# Fitting an antibody to the loops of a DUF7296 protein

How does an antibody grip a surface made mostly of loops? This site, on a DUF7296 domain-containing protein from Bacillales, mixes exposed backbone with cysteines, aromatic rings and acidic side chains, so a binder must reconcile hydrogen bonding, packing and charge.

Target sequence: MSLKYYTAHQNNSGGYFIQNNDVRETVIIQANNVEDALKKLEMITEDYSEYCPCCGERWSEYWDDEDGTEQPMIYGENVYETSPTMFRESAIIYHADGRKEIVVHESKGDI

Starting antibody Fv: VH: QVQLQQSGPELVKPGVSVKISCKASGYTFTDYSNYWVKQRPGQGLEWIGWISPRNGGTKYNEKFKGKATLTADTSSSTASMQLSSLTSEDSAVYFCARVGFDEKPYWGQGTSVTVSS VL: DIVLTQSPASLAVSLGQRATISCRASESFKLLFSKPVNWYQQKPGQPPKLLIYRADKLQSGIPARFSGSGSRTDFTLTINPVEADDVATYYCQQAPNGLSTFGSGTKLEIK

Predicted structure:
């Protein structure tokens, strides 16, 4: 079985992002297939599930890539090479072995 | 007593820009997004975009990219929309709303923009 | 992009009768699962008013004669019985991944 990474996001439509040890703006899940990734995402976000009638769910209704990626990615960029923005300062990776890894994005050209 | 007070009607000539304000009161401004809708006379609702005052995050309807610019000023609890390069197609009532998770939307009274050729 | 198709564009209903308004959502290959619609009422000179969210949930303060049903791509707003205060235009709406869209609207009149 080939493990792949599946990337989901919080929607900013509800006014703010939840940032803690469980969730970040971006949640990346390592799983055997997209169905397993969805089950894991639902478990991770269960306590953070909210709905805005005008603007939708707190959690994205799309994966960045529903076929999964060989490395943890955000919008086609490697998570470890992603530059921070005011909306995307960190991600959390749920590895298949059970590790949670918070990746704080670094500005390009740091010395 | 959530209130959104929109700025008054605008009568403007083609080619200029206009800024519509939406002043919030009765709630914590940075806990909710500001949501903007266009409605031409006798026509349906068109979503323009939303902005989060907390972090400046936005999303736009693709049709309004380059036409509308959303901003939020936390010191005055005011969300604003600038419409650029106005044409007769921009003549409409524009609504703002406070939107948030597990909350019904709260709407402003609307701002009429008339672009007179 | 998601397209919401409402039908009919207008209808006239006798007081005390049932009104039925349909909304069909296009599907996108990007959606993880079907997304329910919301229903709004708008009277001339007023902002929209939320009636139904998540396809079938009645918003607080809305009379029980309003109801919603449907799933996946086909959704229905029902008003039973129709009262004079229900003369308005009705919109379905979705916000998949924070990208909101409205149906074209249905004007309800009393005949």
């Amino acid at each position: 079985m080939s493990l792949k990474y599946y990337t989901a996001h919080q929607n900013n439509s509800g006014g703010y992002f939840i940032q803690n040890n469980d969730v970040r703006e971006t949640v990346i899940i390592q799983a055997n297939n997209v169905e397993d990734a969805l089950k894991k995402l639902e478990m991770i976000t269960e306590d953070y599930s909210e709905y805005c009638p005008c603007c939708g769910e707190r959690w994205s209704e799309y994966w960045d890539d529903e076929d999964g990626t060989e490395q943890p990615m955000i919008y086609g960029e490697n998570v470890y090479e992603t530059s921070p923005t005011m909306f995307r300062e960190s991600a959390i990776i749920y590895h298949a072995d059970g590790r949670k890894e918070i990746v704080v994005h670094e500005s390009k050209g740091d010395i | 007593q959530v209130q959104l007070q929109q700025s008054g009607p605008e009568l403007v000539k083609p080619g200029v820009s206009v800024k519509i304000s939406c002043k919030a009161s009765g709630y914590t401004f940075t806990d909710y997004s500001n949501y903007w809708v266009k409605q031409r006379p006798g026509q349906g609702l068109e979503w323009i975009g939303w902005i989060s005052p907390r972090n400046g995050g936005t999303k736009y309807n693709e049709k309004f990219k380059g036409k509308a610019t959303l901003t939020a000023d936390t010191s005055s609890s005011t969300a604003s929309m600038q419409l650029s390069s106005l044409t007769s197609e921009d003549s409409a009532v524009y609504f703002c709303a406070r939107v948030g998770f597990d909350e019904k939307p709260y709407w402003g009274q609307g701002t009429s923009v008339t672009v007179s050729s | 992009d998601i397209v919401l198709t409402q039908s009919p564009a207008s209808l006239a209903v006798s007081l005390g009768q049932r009104a039925t308004i349909s909304c069909r959502a296009s599907e996108s290959f990007k959606l993880l699962f079907s997304k329910p619609v919301n229903w709004y009422q708008q009277k001339p000179g007023q902002p929209p008013k939320l009636l139904i969210y998540r396809a079938d949930k009645l918003q607080s303060g809305i009379p029980a004669r309003f109801s919603g049903s449907g799933s996946r791509t086909d959704f229905t707003l029902t008003i039973n019985p129709v009262e004079a205060d229900d003369v308005a235009t009705y919109y379905c709406q979705q916000a998949p991944n924070g990208l909101s869209t409205f149906g074209s609207g249905t004007k309800l009149e009393i005949k």

All structures and binding outcomes here come from computer prediction, not experiment. H: and L: mark the heavy and light chains, each numbered sequentially, and unprefixed residues belong to the target. Each step alters the template, meaning the best design so far.

## Around Gly14 and Tyr51

In step 1, H:Y32T + H:F101W + L:L32V is likely an improvement. In CDR-H3, H:Trp101 keeps phenylalanine's packing against Gly14, Glu50 to Cys52, Glu57 and Arg58. It also reaches Tyr16 and hydrogen-bonds to its backbone, plausibly through the indole NH that phenylalanine lacks. H:Thr32 stays peripheral, while L:Val32 keeps Glu61 packing but loses the backbone bond there and contact with Trp63. Tryptophan is the probable contributor, though the swaps arrive together. All three enter the template.

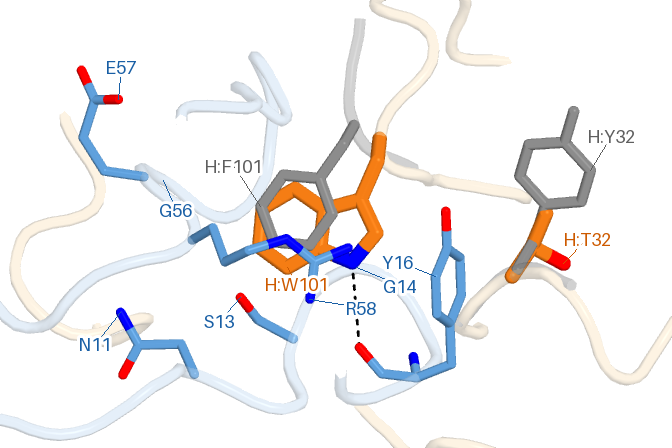
H:F101W and H:Y32T near Gly14, Tyr16 and Arg58, with old side chains gray, new ones orange and target residues blue. Here and below, any dashes link polar atoms that lie close in one sampled model; the description keeps to bonds found in a majority of the models.

Under step 2, H:R54N + H:G100V, predicted affinity goes down. The shorter H:Asn54 gives up arginine's packing on Tyr16, while H:Val100, like glycine, only grazes the target. H:Asp102 also moves close to the like-charged Glu50. The template stands.

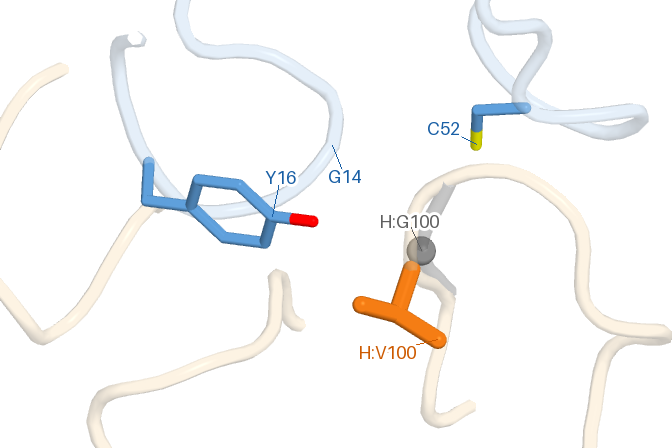
H:G100V beside Gly14, Tyr16 and Cys52.

Relative to the template, step 3, H:T32I + L:Y53P, greatly weakens the modelled association, leaving no reliable binding geometry. H:Thr32 contributes little, but the framework residue L:Tyr53 rests against Tyr51 and Pro53. Proline probably cannot replace that broad aromatic surface and may distort the backbone.

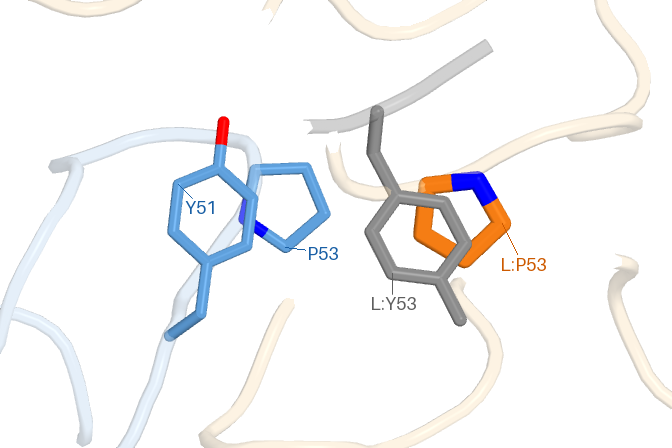
L:Y53P beside Tyr51 and Pro53.

## The Asn12 patch and CDR-L1

In step 4, H:G57D + L:F33R is likely a gain. Both original residues merely brush the target. Now H:Asp57 hydrogen-bonds to Asn12 and packs against it and Phe87, while L:Arg33 bonds to the side chain and backbone of Thr45. Either new polar contact could account for the gain, and both swaps are kept.

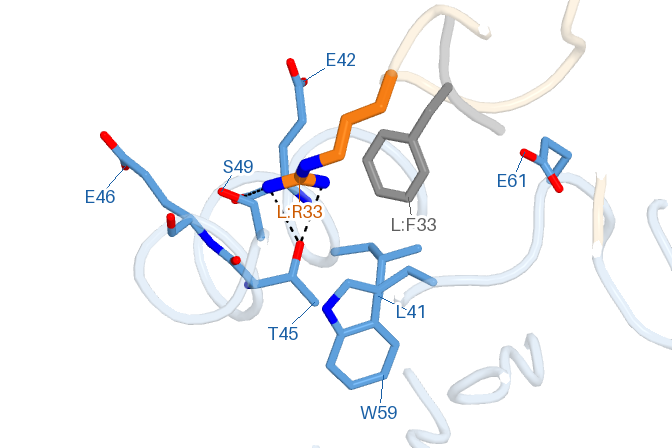
L:F33R among Glu42, Thr45, Glu46 and Glu61.

Under step 5, H:N55T + L:F29Y + L:G98T, computed affinity falls sharply. H:Thr55 keeps the Phe87 contact but loses asparagine's hydrogen bond to Asn12, perhaps for lack of reach. Both light-chain positions lose their faint contacts, and H:Tyr35 no longer bonds to the Cys54 backbone.

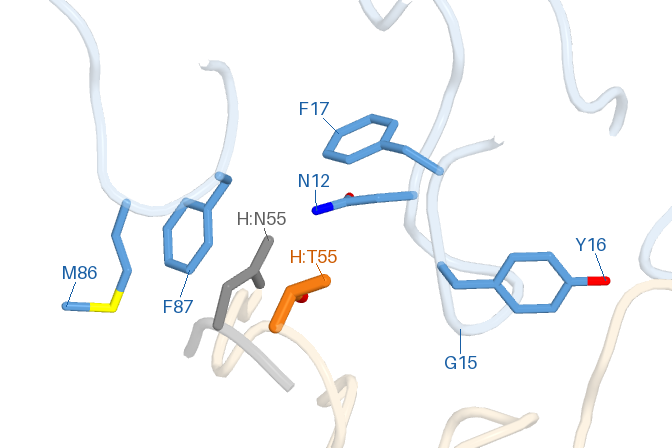
H:N55T near Asn12 and Phe87.

Step 6, H:W50N + L:F29H, weakens the predicted association. H:Trp50 lies against Asn12 and Ser13, a surface that the much smaller asparagine hardly covers. L:His29 remains marginal, so the missing ring is the likelier cause.

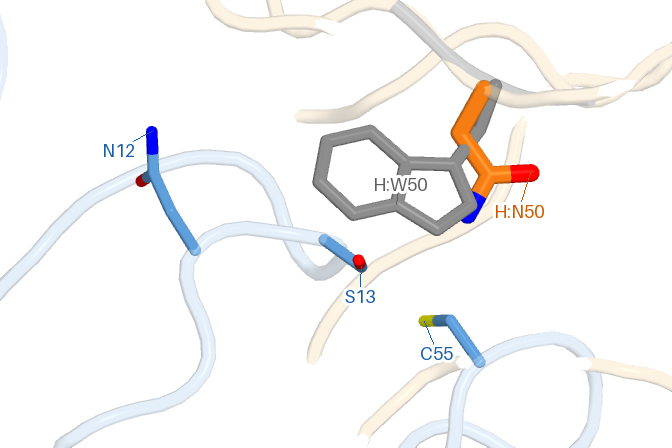
H:W50N near Asn12, Ser13 and Cys55.

## From Gly15 to the Glu61 loop

In step 7, H:S52E + L:N97I is likely a major setback, and no dependable complex emerges. H:Ser52 bonds to the Gly15 backbone, where glutamate may be too long and lacks a hydroxyl donor. L:Asn97 packs on Ser60 and Tyr62 and bonds to the Glu61 backbone, using an amide that isoleucine lacks.

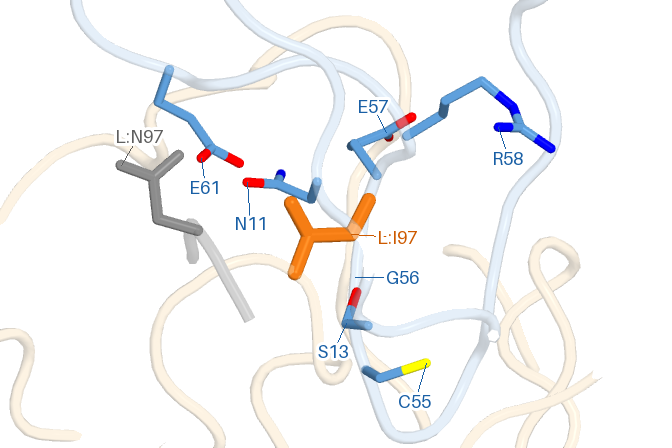
L:N97I, laid onto the template's pose, near Glu57, Arg58 and Glu61.

Under step 8, H:W101F + L:R33F + L:A95P, predicted affinity drops steeply. The restored phenylalanines forfeit the hydrogen bonds to Tyr16 and Thr45. L:Pro95 extends alanine's Cys55 contact to Cys54 and Gly56, but the combination apparently loses more than it gains.

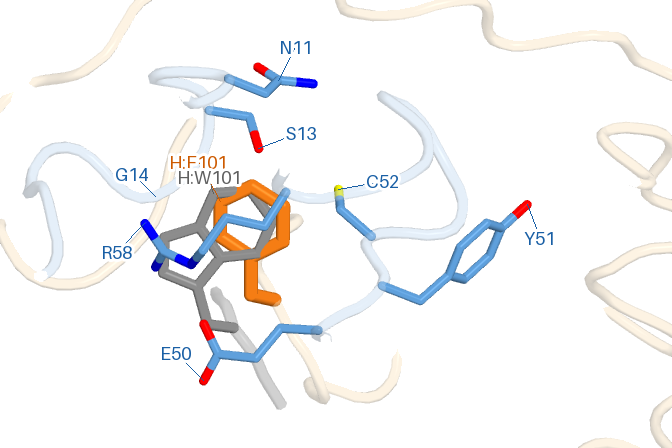
H:W101F among Gly14, Glu50, Tyr51 and Arg58.

Against the template, step 9, H:R54F + H:N55L, loosens the modelled association. H:Phe54 misses Tyr16, and H:Leu55 exchanges the Asn12 bond and Phe87 contact for packing on Phe17 and Arg88. H:Asp57 gains a salt bridge to Arg88, yet this more hydrophobic CDR-H2 seems a poorer fit.

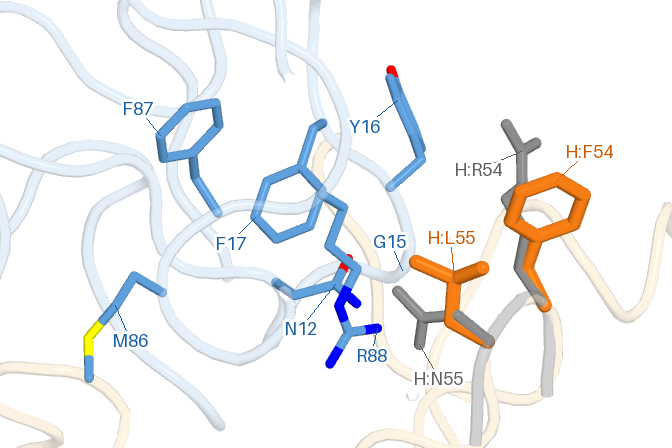
H:N55L and H:R54F near Asn12, Tyr16, Phe17 and Arg88.

## The cysteine loop and its flanks

In step 10, H:S33G + L:N38P + L:S100G is likely a severe setback, with no credible placement on the target. H:Ser33 bonds to the Ser13 and Gly15 backbone, and L:Asn38 to Tyr51 and the Pro53 backbone, whereas L:Ser100 only skims Cys54. Stripping polar groups from both chains probably removes important anchors.

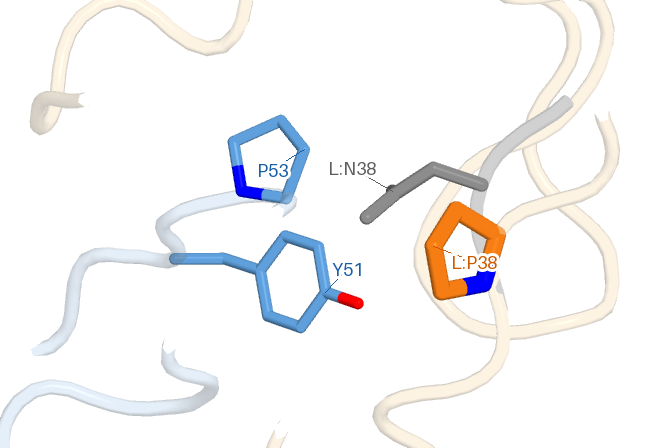
L:N38P beside Tyr51 and Pro53.

Under step 11, H:D31N + L:Y53N + L:N97L, expected affinity declines. H:Asn31 is as peripheral as aspartate. L:Asn53 keeps Tyr51 but loses Pro53, and the nonpolar L:Leu97 loses the Glu61 bonding and most of its packing. The light-chain swaps therefore look responsible.

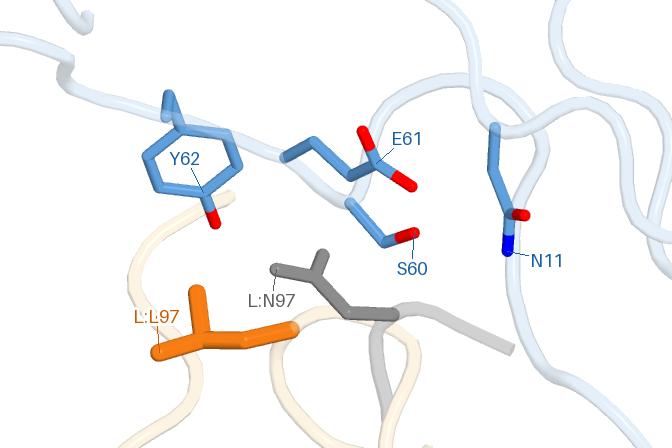
L:N97L near Ser60, Glu61 and Tyr62.

Step 12, H:V99P + L:Q93I, weakens the computed association. H:Val99 covers Cys52, Cys54 and Cys55, but proline reaches only Cys55. L:Ile93 packs on Cys54 without glutamine's bonds to the Pro53 and Cys54 backbone. Hydrogen bonds to Gly15 and Asn12 also vanish, suggesting a disturbance that spreads.

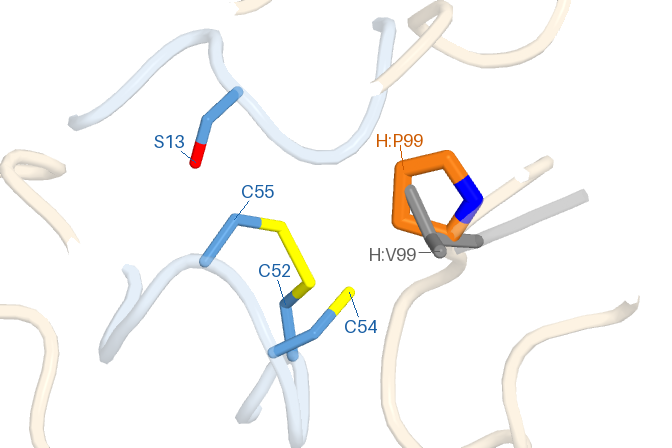
H:V99P against Cys52, Cys54 and Cys55.

## CDR-H3 and the surrounding polar contacts

In step 13, H:W101F + L:R33S is likely a large setback. H:Phe101 loses Asn11 and Tyr16, and serine, much shorter than arginine, cannot hold Thr45. This resembles step 8 without the proline, again implicating positions H:101 and L:33 without separating them.

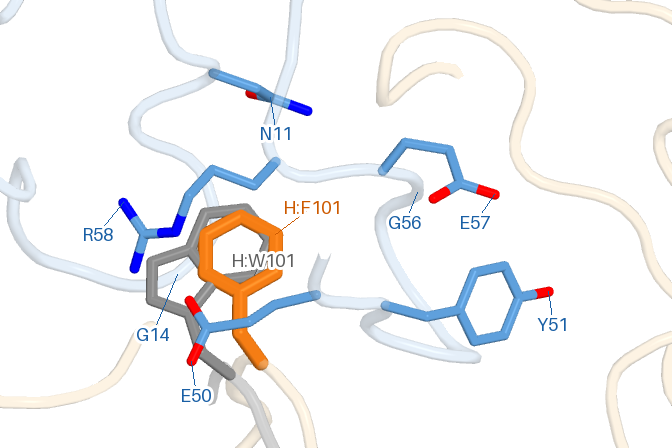
H:W101F near Asn11, Gly14, Tyr51 and Arg58.

Under step 14, H:N55D + L:F29Q, predicted affinity goes up. H:Asp55 matches asparagine in shape and preserves both the Asn12 bond and Phe87 packing, unlike threonine or leucine. L:Gln29 only brushes Glu61 and Tyr62. A carboxylate may accept the hydrogen bond more strongly, but the contacts do not clearly explain the gain. Both swaps join the template.

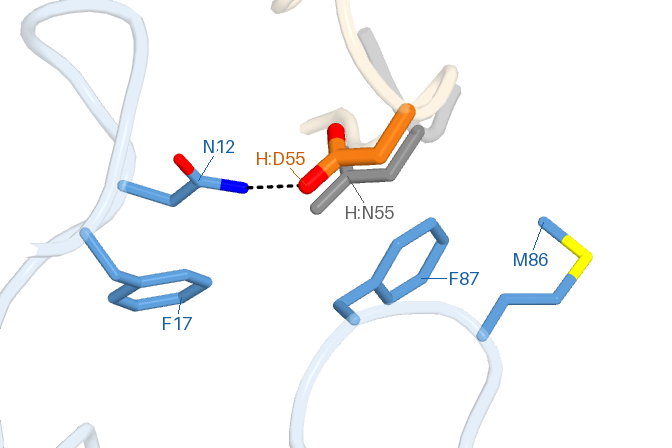
H:N55D between Asn12 and Phe87.

Relative to this template, step 15, H:T32Y + H:W101F + H:D102N, greatly weakens the modelled association. H:Asn102 keeps the Tyr51 bonds and removes the like-charge pairing with Glu50, which ought to help, and H:Tyr32 stays marginal. H:Phe101, however, again loses Asn11 and Tyr16. With L:Arg33 retained this time, the case for tryptophan grows.

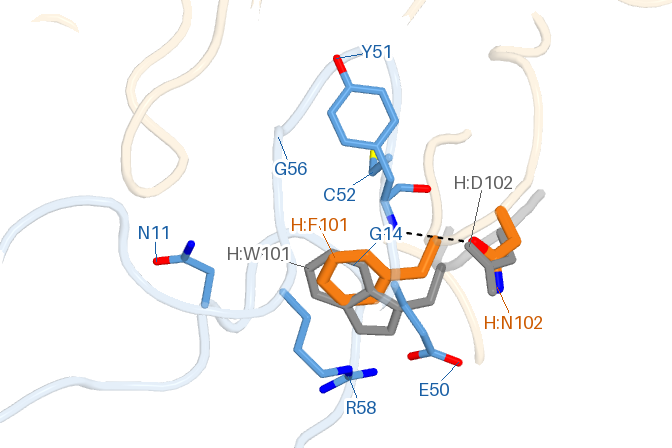
H:W101F and H:D102N near Gly14, Glu50 and Tyr51.

## The Asn12 to Tyr16 stretch and Ser60

In step 16, H:S33N + H:G100P is likely a major setback. H:Asn33 keeps serine's backbone partners and adds Asn12, while H:Pro100 makes little contact. However, H:Ser52 loses its bond to Gly15 and H:Tyr35 its bond to Cys54. Extra bulk or a stiffer CDR-H3 may displace these neighbours.

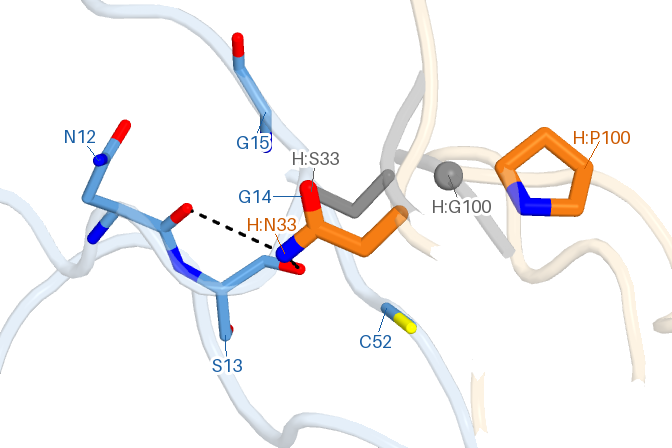
H:S33N and H:G100P near Asn12 to Gly15 and Cys52.

Under step 17, H:D57L + L:N97H, computed affinity falls steeply. H:Leu57 still packs on Asn12 and Phe87 but cannot hydrogen-bond through its side chain. L:His97 trades the Glu61 backbone bond for one to Ser60. Packing survives at both positions, suggesting that the particular polar partners matter.

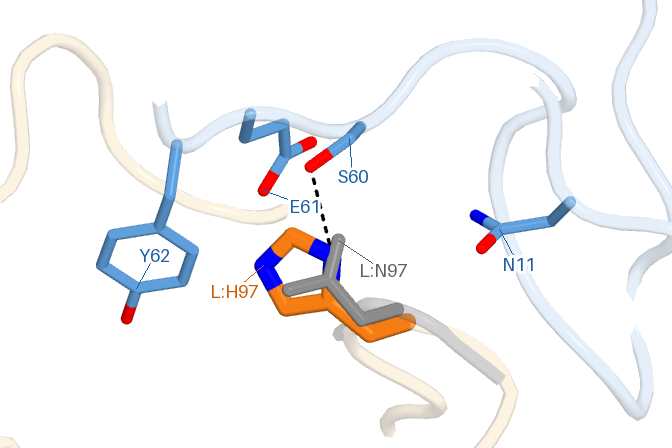
L:N97H near Ser60, Glu61 and Tyr62.

Step 18, H:S52G + H:R54G + H:K59L, greatly weakens the predicted association. The glycines abandon Gly15 and Tyr16 and may make CDR-H2 floppier, while H:Leu59 loses lysine's faint touch on Asn11. The template stands.

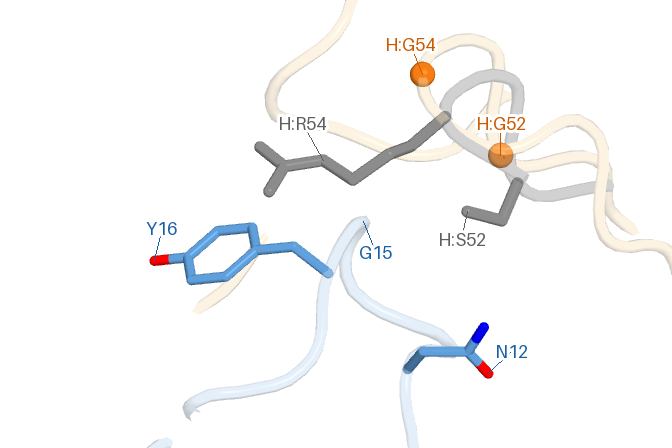
H:S52G and H:R54G near Asn12, Gly15 and Tyr16.

## The assembled interface

The best design comes from step 14 and carries H:Y32T + H:N55D + H:G57D + H:F101W + L:F29Q + L:L32V + L:F33R. It is predicted to bind far better than the start, with a confidently modelled interface.

Final sequence: VH: QVQLQQSGPELVKPGVSVKISCKASGYTFTDTSNYWVKQRPGQGLEWIGWISPRDGDTKYNEKFKGKATLTADTSSSTASMQLSSLTSEDSAVYFCARVGWDEKPYWGQGTSVTVSS VL: DIVLTQSPASLAVSLGQRATISCRASESQKLVRSKPVNWYQQKPGQPPKLLIYRADKLQSGIPARFSGSGSRTDFTLTINPVEADDVATYYCQQAPNGLSTFGSGTKLEIK

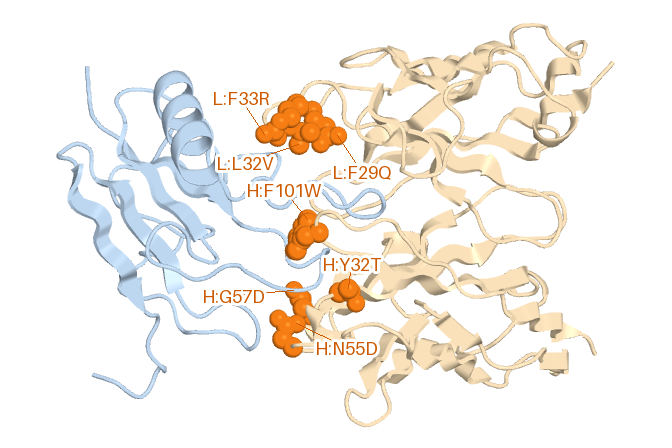
The final complex, with the target pale blue, the binder pale orange and changed side chains as orange spheres.

## What this target asks of a binder

The predictions favor a large aromatic hydrogen-bond donor at H:101, where tryptophan spans the Gly14 and Tyr51 loops and bonds to Tyr16. Around Asn12 they favor aspartates at H:55 and H:57, with H:Trp50 for packing. Small serines at H:33 and H:52 suit the exposed backbone, and H:Arg54 reaches Tyr16.

The cysteine loop appears to want both packing, from H:Val99 and L:Tyr53, and polar partners for its backbone, from H:Tyr35, L:Asn38 and L:Gln93. L:Asn97 suits the Glu61 backbone. L:Arg33 is less certain, because its Thr45 bonds are not among the final model's contacts.

The predictions disfavor shrinking the contacting aromatics, replacing hydrogen-bonding side chains with hydrophobic ones or glycine, and introducing proline at the interface. Since every step combines swaps, these preferences remain inferences about each position.